# Shaping a nanobody against a DUF3006 protein

A phenylalanine on the C-terminal helix was the most distinctive residue of this site, with side chains from the nanobody's framework and CDR3 gathered around its ring. The target was a DUF3006 domain-containing protein from Atopobiaceae.

Target sequence: MTAIVDRIEDNNIAVLEINGGEKFLDVPLSELPEGTSQGDVLTHTASGWQRDAAATNKRSLEILSLFNKLFKRD

Starting nanobody: QVQLQESGGGLVQPGGSLRLSCAASGFTFSHYQMYWVRQAPEKGLEWVSTINGDGSETYYKDSVKGRFTVSRDNAKNTLYLQMNSLKPEDAAQYYCARESGGGEHGDRSVYRGQGTQVTVSS

Co-folded model of the target and the binder:
């Protein structure tokens, strides 16, 4: 199962986005890998949630789409 | 109130170096991946680099690998970009950024600063 860290709340609850936003799951940050941050892609394995660095890297290019909308408004 | 402020830009000769800084406030800095993005008149927007919340994972556009280093100091709420071996094609307005999250807000967006200009001249 794959998730995206949508945000981390002030009470240290990570909100995970599942299936392109069809479902959100609240998970204590203490149950996630050390260093988990908003924007990380996670994979649930037999040993729990793991960060997926390759998928997170691929997701980085999505920031251009968001920026492009802002700069075209100038 | 999320605020980002870039600094450290300037005029440098080809082959020179600059270190950009981005001061962050209004959010828990260590919980967010940070991005460097640049804009030049002829090339448009380019993604430059990404760093994860604790700084243990860094990612770079291919053309800057080996020349640029992204880092962060979470105790000072500051993001850095060390730029070495600068080339004319690196000249651009540089922005630091944070993704706003798309889930419960319904729409993904970005917070960015005003930018800092890097000029490379012979």
């Amino acid at each position: 199962m794959t998730a995206i860290v949508d945000r981390i709340e002030d009470n240290n609850i990570a909100v995970l986005e599942i299936n392109g936003g069809e479902k959100f799951l609240d998970v204590p940050l203490s149950e996630l890998p050390e260093g988990t941050s908003q924007g990380d892609v996670l994979t649930h394995t037999a040993s729990g949630w793991q960060r997926d660095a390759a998928a997170t890297n691929k997701r980085s290019l999505e920031i251009l789409s968001l920026f492009n909308k802002l700069f075209k408004r100038d | 109130q999320v605020q980002l402020q870039e600094s450290g830009g300037g005029l440098v000769q080809p082959g020179g170096s600059l270190r950009l800084s981005c001061a962050a406030s209004g959010f828990t800095f260590s919980h967010y991946q940070m991005y460097w993005v640049r804009q030049a008149p002829e090339k448009g927007l380019e993604w430059v680099s990404t760093i994860n919340g604790d700084g243990s994972e860094t990612y770079y556009k291919d053309s800057v690998k080996g020349r640029f280093t992204v880092s962060r100091d979470n105790a000072k709420n500051t993001l850095y970009l060390q730029m070495n071996s600068l080339k004319p094609e690196d000249a651009a307005q540089y922005y630091c950024a944070r993704e706003s999250g798309g889930g419960e807000h319904g729409d993904r967006s970005v917070y960015r600063g005003q930018g800092t200009q890097v000029t490379v001249s012979s």

Nothing here was measured experimentally; all structures and binding effects were computed. Numbering runs sequentially along each chain, with no antibody scheme. Each mutant was built on, and compared with, the best design so far, called the reference.

## CDR2 and CDR3 across the strands and helix

The first mutant was E57D/G101P. Binder E57 in CDR2 had only grazed target R51 and A53, and G101 in CDR3 had been similarly loose against target D6 and Q38. The pair was favored by the calculation and became the reference. D57 formed a salt bridge with target R51, while P101 rested against target D6 and R7. Better charge pairing, a stiffer loop or both could have contributed.

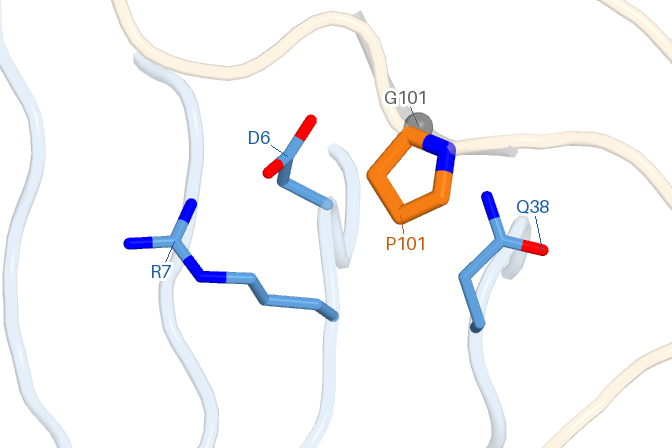
G101P beside target D6, R7 and Q38, with the old side chain gray, the new one orange and target residues blue. These views use one predicted model apiece and draw its polar contacts as dashes; some don't hold up in repeat predictions, and the text doesn't count them.

Y59F/G103R altered a tyrosine lying against target A53, T56 and N57, and a glycine whose backbone hydrogen-bonded to target D6. It was predicted to be harmless but offered no gain, so the reference stayed. F59 kept the same neighbors, suggesting that the hydroxyl was dispensable. R103 lost the backbone bond and merely brushed target D6 and F24.

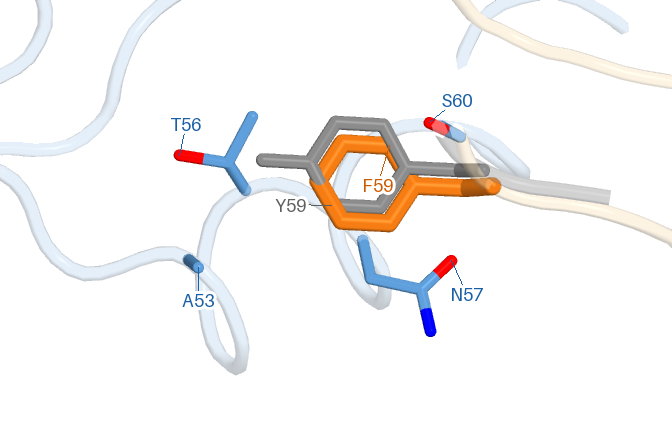
Y59F with target A53, T56, N57 and S60.

E99L/R108H replaced two charged CDR3 residues. Binder E99 had contacted target Q38 and paired with target R59; binder R108, also near that arginine, had paired with target E62 and leaned on L66. This mutant was less likely to bind, by the model. The nanobody shifted, bringing L99 against target F67 and F71, and H108 against F67. The lost salt bridges may have helped hold CDR3 in register along the helix.

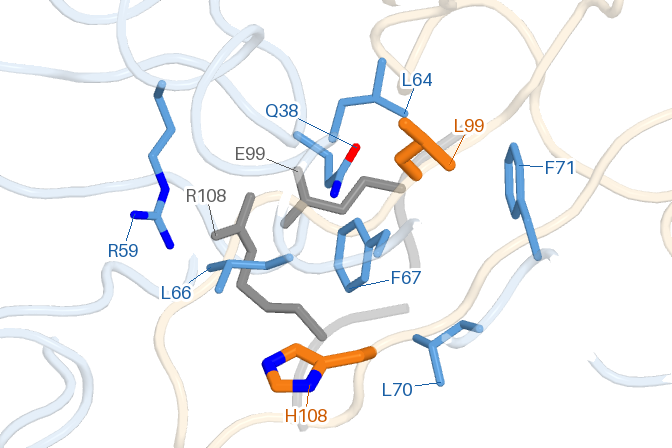
E99L/R108H with target Q38, R59, L66, F67 and F71.

In D57E/S109G, the aspartate paired with target R51 was lengthened, and a serine skimming target L66 and L70 lost its side chain. The calculation showed no real preference, and the reference was retained. E57 lacked the salt bridge, and G109 made only glancing contact with target L66, K69 and F71. Unless the replacements offset each other, that bridge contributed little.

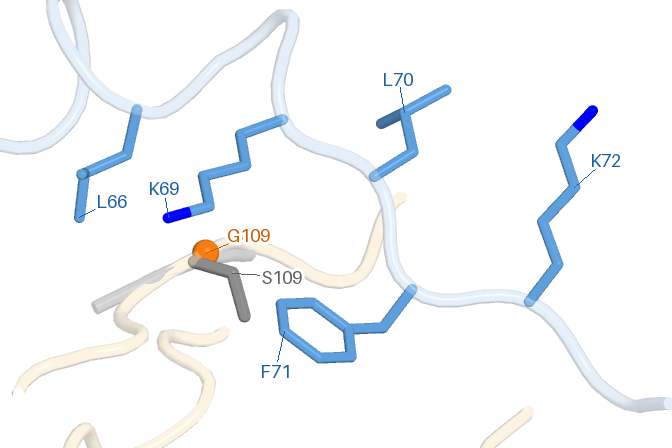
S109G near target L66, K69, L70 and F71.

## Loop contacts around the strands and the G35–Q38 stretch

S30H changed a CDR1 serine at the fringe of target S37. Affinity was expected to stay about the same, and the replacement was not kept. Histidine engaged S37 no more closely, so this position probably lay too far out to matter much.

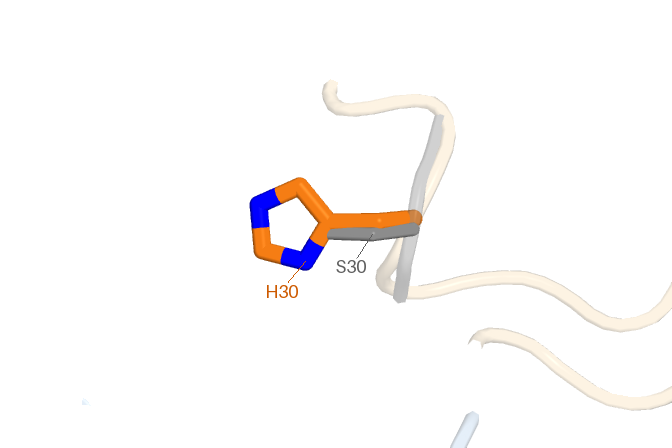
S30H, with no target residue near enough to be drawn.

E104A removed a CDR3 glutamate that formed a salt bridge with target R7 and lay against F24. The truncation was predicted to be harmless, leaving the reference in place. Alanine retained only a faint contact with F24. Exposed ion pairs often gain little over being solvated separately, which might explain the tolerance.

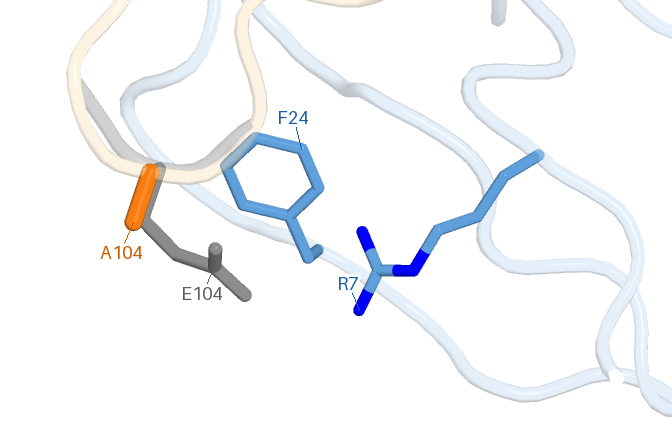
E104A beside target R7 and F24.

Y32D put an acid in place of the CDR1 ring resting on target Q38. The calculation disfavored it. D32 still contacted Q38, and the backbone of binder E99 gained a hydrogen bond to that residue, so the contacts gave no clear explanation. A broad aromatic face may have covered the glutamine, or supported CDR1, better than a small charged group.

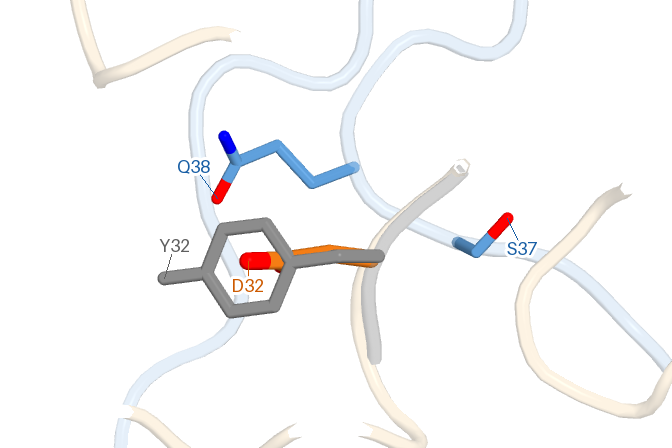
Y32D with target S37 and Q38.

D54G stripped the side chain from a CDR2 residue that sat against target G35. This replacement was expected to enhance affinity and joined E57D/G101P in the reference. G54 made a main-chain hydrogen bond with the backbone of G35. Glycine's small size and conformational freedom probably let the two loops meet more closely.

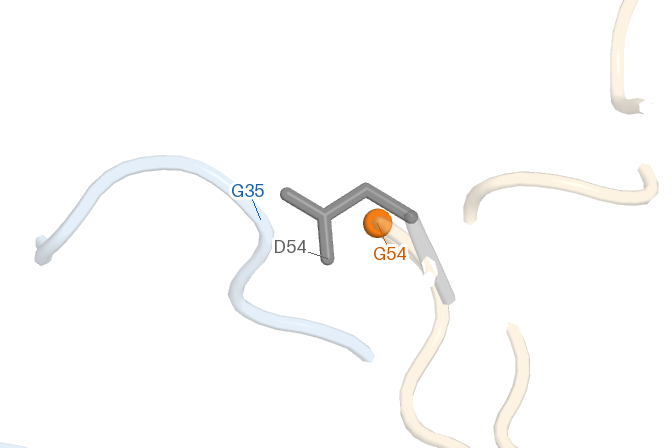
D54G next to target G35.

D57E/P101G restored two starting residues, replacing the aspartate paired with target R51 and the proline seated on target D6 and R7. The result was far inferior by the score. E57 kept the salt bridge this time, but G101 hardly reached the target, and binder E104 came away from target F24. Since D57E had been tolerated alongside S109G, losing proline was the likelier cause, although that replacement was never tested alone.

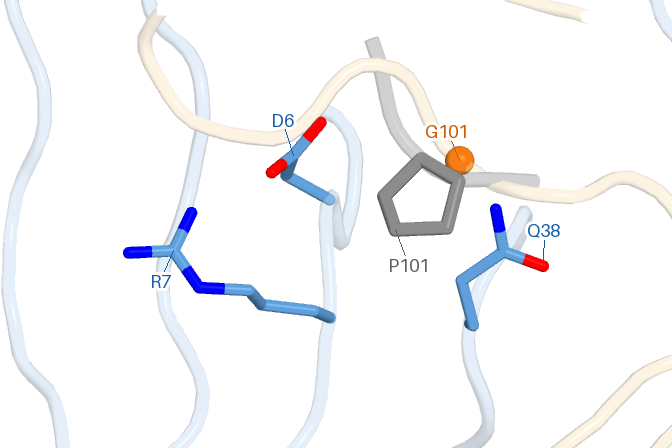
P101G with target D6, R7 and Q38.

## CDR1 and the surroundings of target Q38

H31Y/Q33D changed two residues whose backbones bonded to that of target Q38. Binder H31 had also touched target I8, while Q33 had contacted target G39 and hydrogen-bonded to D40. The pair was predicted to be helpful and was carried forward. Y31 kept the old contacts and added a hydrogen bond to target N12. D33 held the Q38 backbone bond and also bonded to target S37 and the backbone of D40. These polar contacts apparently outweighed repulsion from the D40 carboxylate, though the credit could not be divided between the replacements.

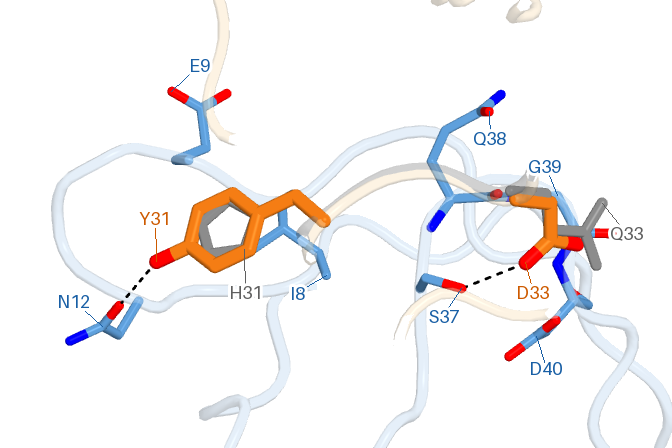
H31Y/Q33D with target I8, N12, S37, Q38, G39 and D40.

Next came Y32L/E99W. Both original residues had touched target Q38, with E99 also hydrogen-bonding to it, contacting target L66 and pairing with target R59. By the model, this mutant was much less likely to bind. L32 stayed on Q38, and W99 spread over target R59, E62, I63 and L66 without the salt bridge. CDR2 meanwhile lost the bonds from G54 to target G35 and from S56 to target R51. Added hydrophobic bulk seemed a poor substitute for the polar contacts, and losing the tyrosine ring may have compounded the cost.

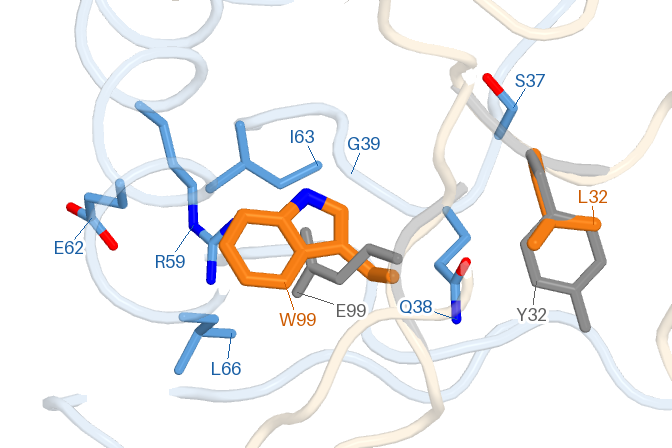
Y32L/E99W with target Q38, R59, E62, I63 and L66.

Y31H/D33R exchanged the tyrosine at target I8 and N12 and reversed the charge of the aspartate bonded to target S37 and the D40 backbone. It was expected to reduce affinity sharply. H31 preserved the tyrosine's contacts. R33 gained a salt bridge with target D40 but extended to T56 and S60, near the target's positive R59, and gave up the S37 and Q38 bonds. Arginine was probably too long for this niche, however attractive the neighboring acid looked.

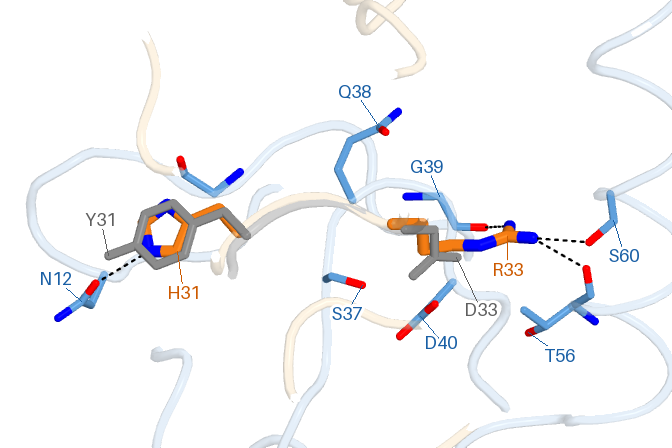
Y31H/D33R with target I8, N12, S37, Q38, D40, T56 and S60.

## The CDR2 and CDR3 flanks

G54Q/G102Y added side chains to two binder glycines whose backbones bonded to target G35 and D6, respectively. The combination was predicted to be harmful. Q54 touched G35 without the hydrogen bond, much as aspartate had. Y102 kept its D6 bond and took over target F24 from binder E104, while binder R108 traded target E62 for E17. The result fitted a preference for glycine at 54, but the CDR3 rearrangement could also have mattered.

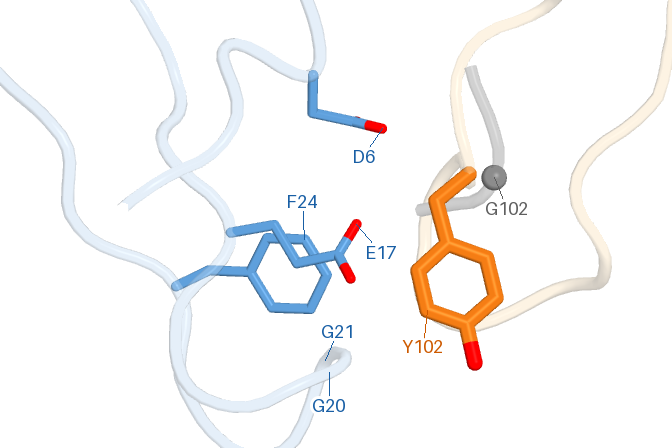
G102Y near target D6, E17 and F24.

Y59R replaced the binder ring lying across target A53, T56 and N57. It was strongly disfavored by the calculation. The arginine still reached A53 and N57, even bonding to the A53 backbone, but left T56, and binder D33 lost its bond to the target D40 backbone. Given the earlier tolerance of phenylalanine, this surface appeared to suit a flat, neutral ring better than a flexible cation.

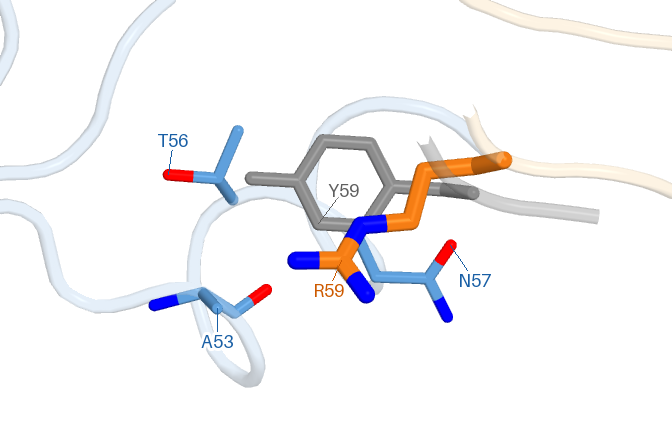
Y59R against target A53, T56 and N57.

## The target's S37–D40 segment

D33S/G103R shortened the aspartate nestled against target S37 through D40 and replaced a glycine bonded to target D6. This mutant was inferior by the score. S33 hydrogen-bonded to target S37 and Q38 but no longer engaged G39 or D40, and R103 found no stable partner. G103R had been tolerated alongside Y59F, which pointed tentatively to serine's shorter reach.

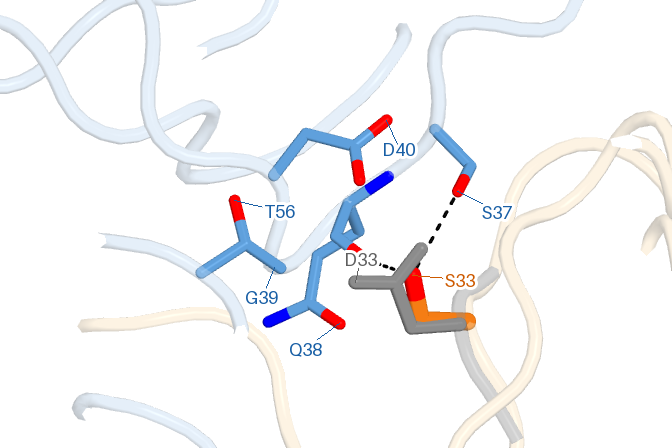
D33S with target S37, Q38, G39 and D40.

D33L/D57E made that same aspartate nonpolar and lengthened the one paired with target R51. The model rated binding as less likely. E57 maintained the salt bridge. L33 kept the backbone bond to target Q38 and lay against G39 and D40, but the hydrogen bonds to S37 and the D40 backbone disappeared. Leucine branches much like aspartate, so shape without polarity was probably insufficient.

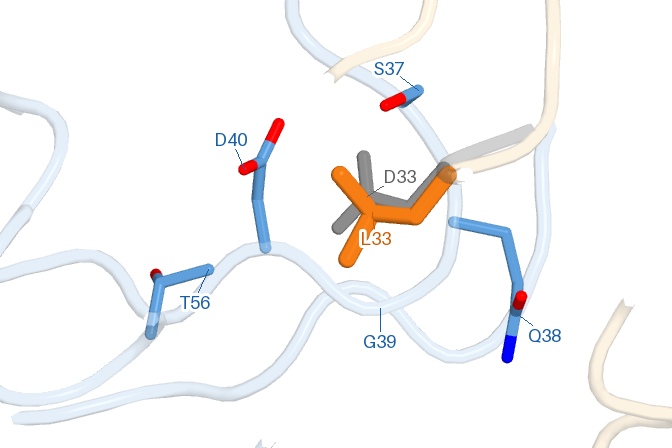
D33L beside target S37, Q38, G39 and D40.

Y31H/D33S altered the tyrosine contacting target I8 and N12 together with the aspartate spanning target S37 through D40. Reduced affinity was expected. H31 retained the tyrosine's partners, whereas S33 again missed target G39 and D40, and binder G102 lost its bond to target D6. The similar outcomes of both serine mutants supported a preference for aspartate at 33, without isolating it.

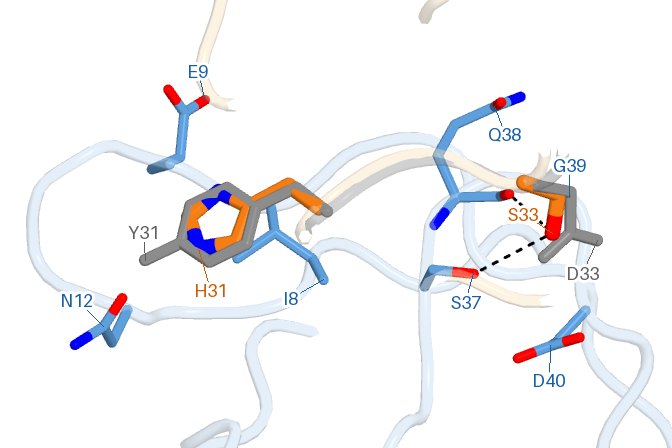
Y31H/D33S with target I8, N12, S37, Q38, G39 and D40.

## The whole interface

The best design carried H31Y/Q33D/D54G/E57D/G101P. It was far superior to the starting nanobody by the score, and its interface was predicted with confidence.

Final sequence: QVQLQESGGGLVQPGGSLRLSCAASGFTFSYYDMYWVRQAPEKGLEWVSTINGGGSDTYYKDSVKGRFTVSRDNAKNTLYLQMNSLKPEDAAQYYCARESPGGEHGDRSVYRGQGTQVTVSS

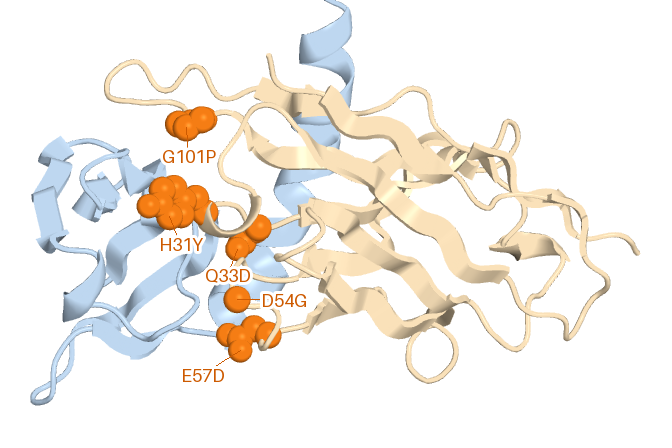
The final complex, with the target pale blue, the binder pale orange and side chains differing from the start as orange spheres.

The predictions favored a hydrophobic face for the target helix, combined with closely fitted polar loops. Binder V37, L45, Y95, V110 and R112 surrounded target F67, while Y35 and W47 covered the helix near S60 and I63. These positions were never varied, so their importance was inferred from structure alone.

In the binder's loops, the calculation preferred aromatic rings at 32 and 59, glycine at 54 to meet the target G35 backbone, and a short hydrogen-bond acceptor, aspartate, at 33 alongside Y31. Paired replacements also supported proline at 101 against target D6 and R7, and glutamate at 99 facing target R59. Binder positions 30 and 104 tolerated the replacements tried, and either acid seemed workable at 57.

The predictions argued against trading the ring at 32 or 59 for a charge, or restoring a side chain at 54. With less certainty, because other replacements came with them, they also disfavored hydrophobic residues at 99 and serine, leucine or especially arginine at 33.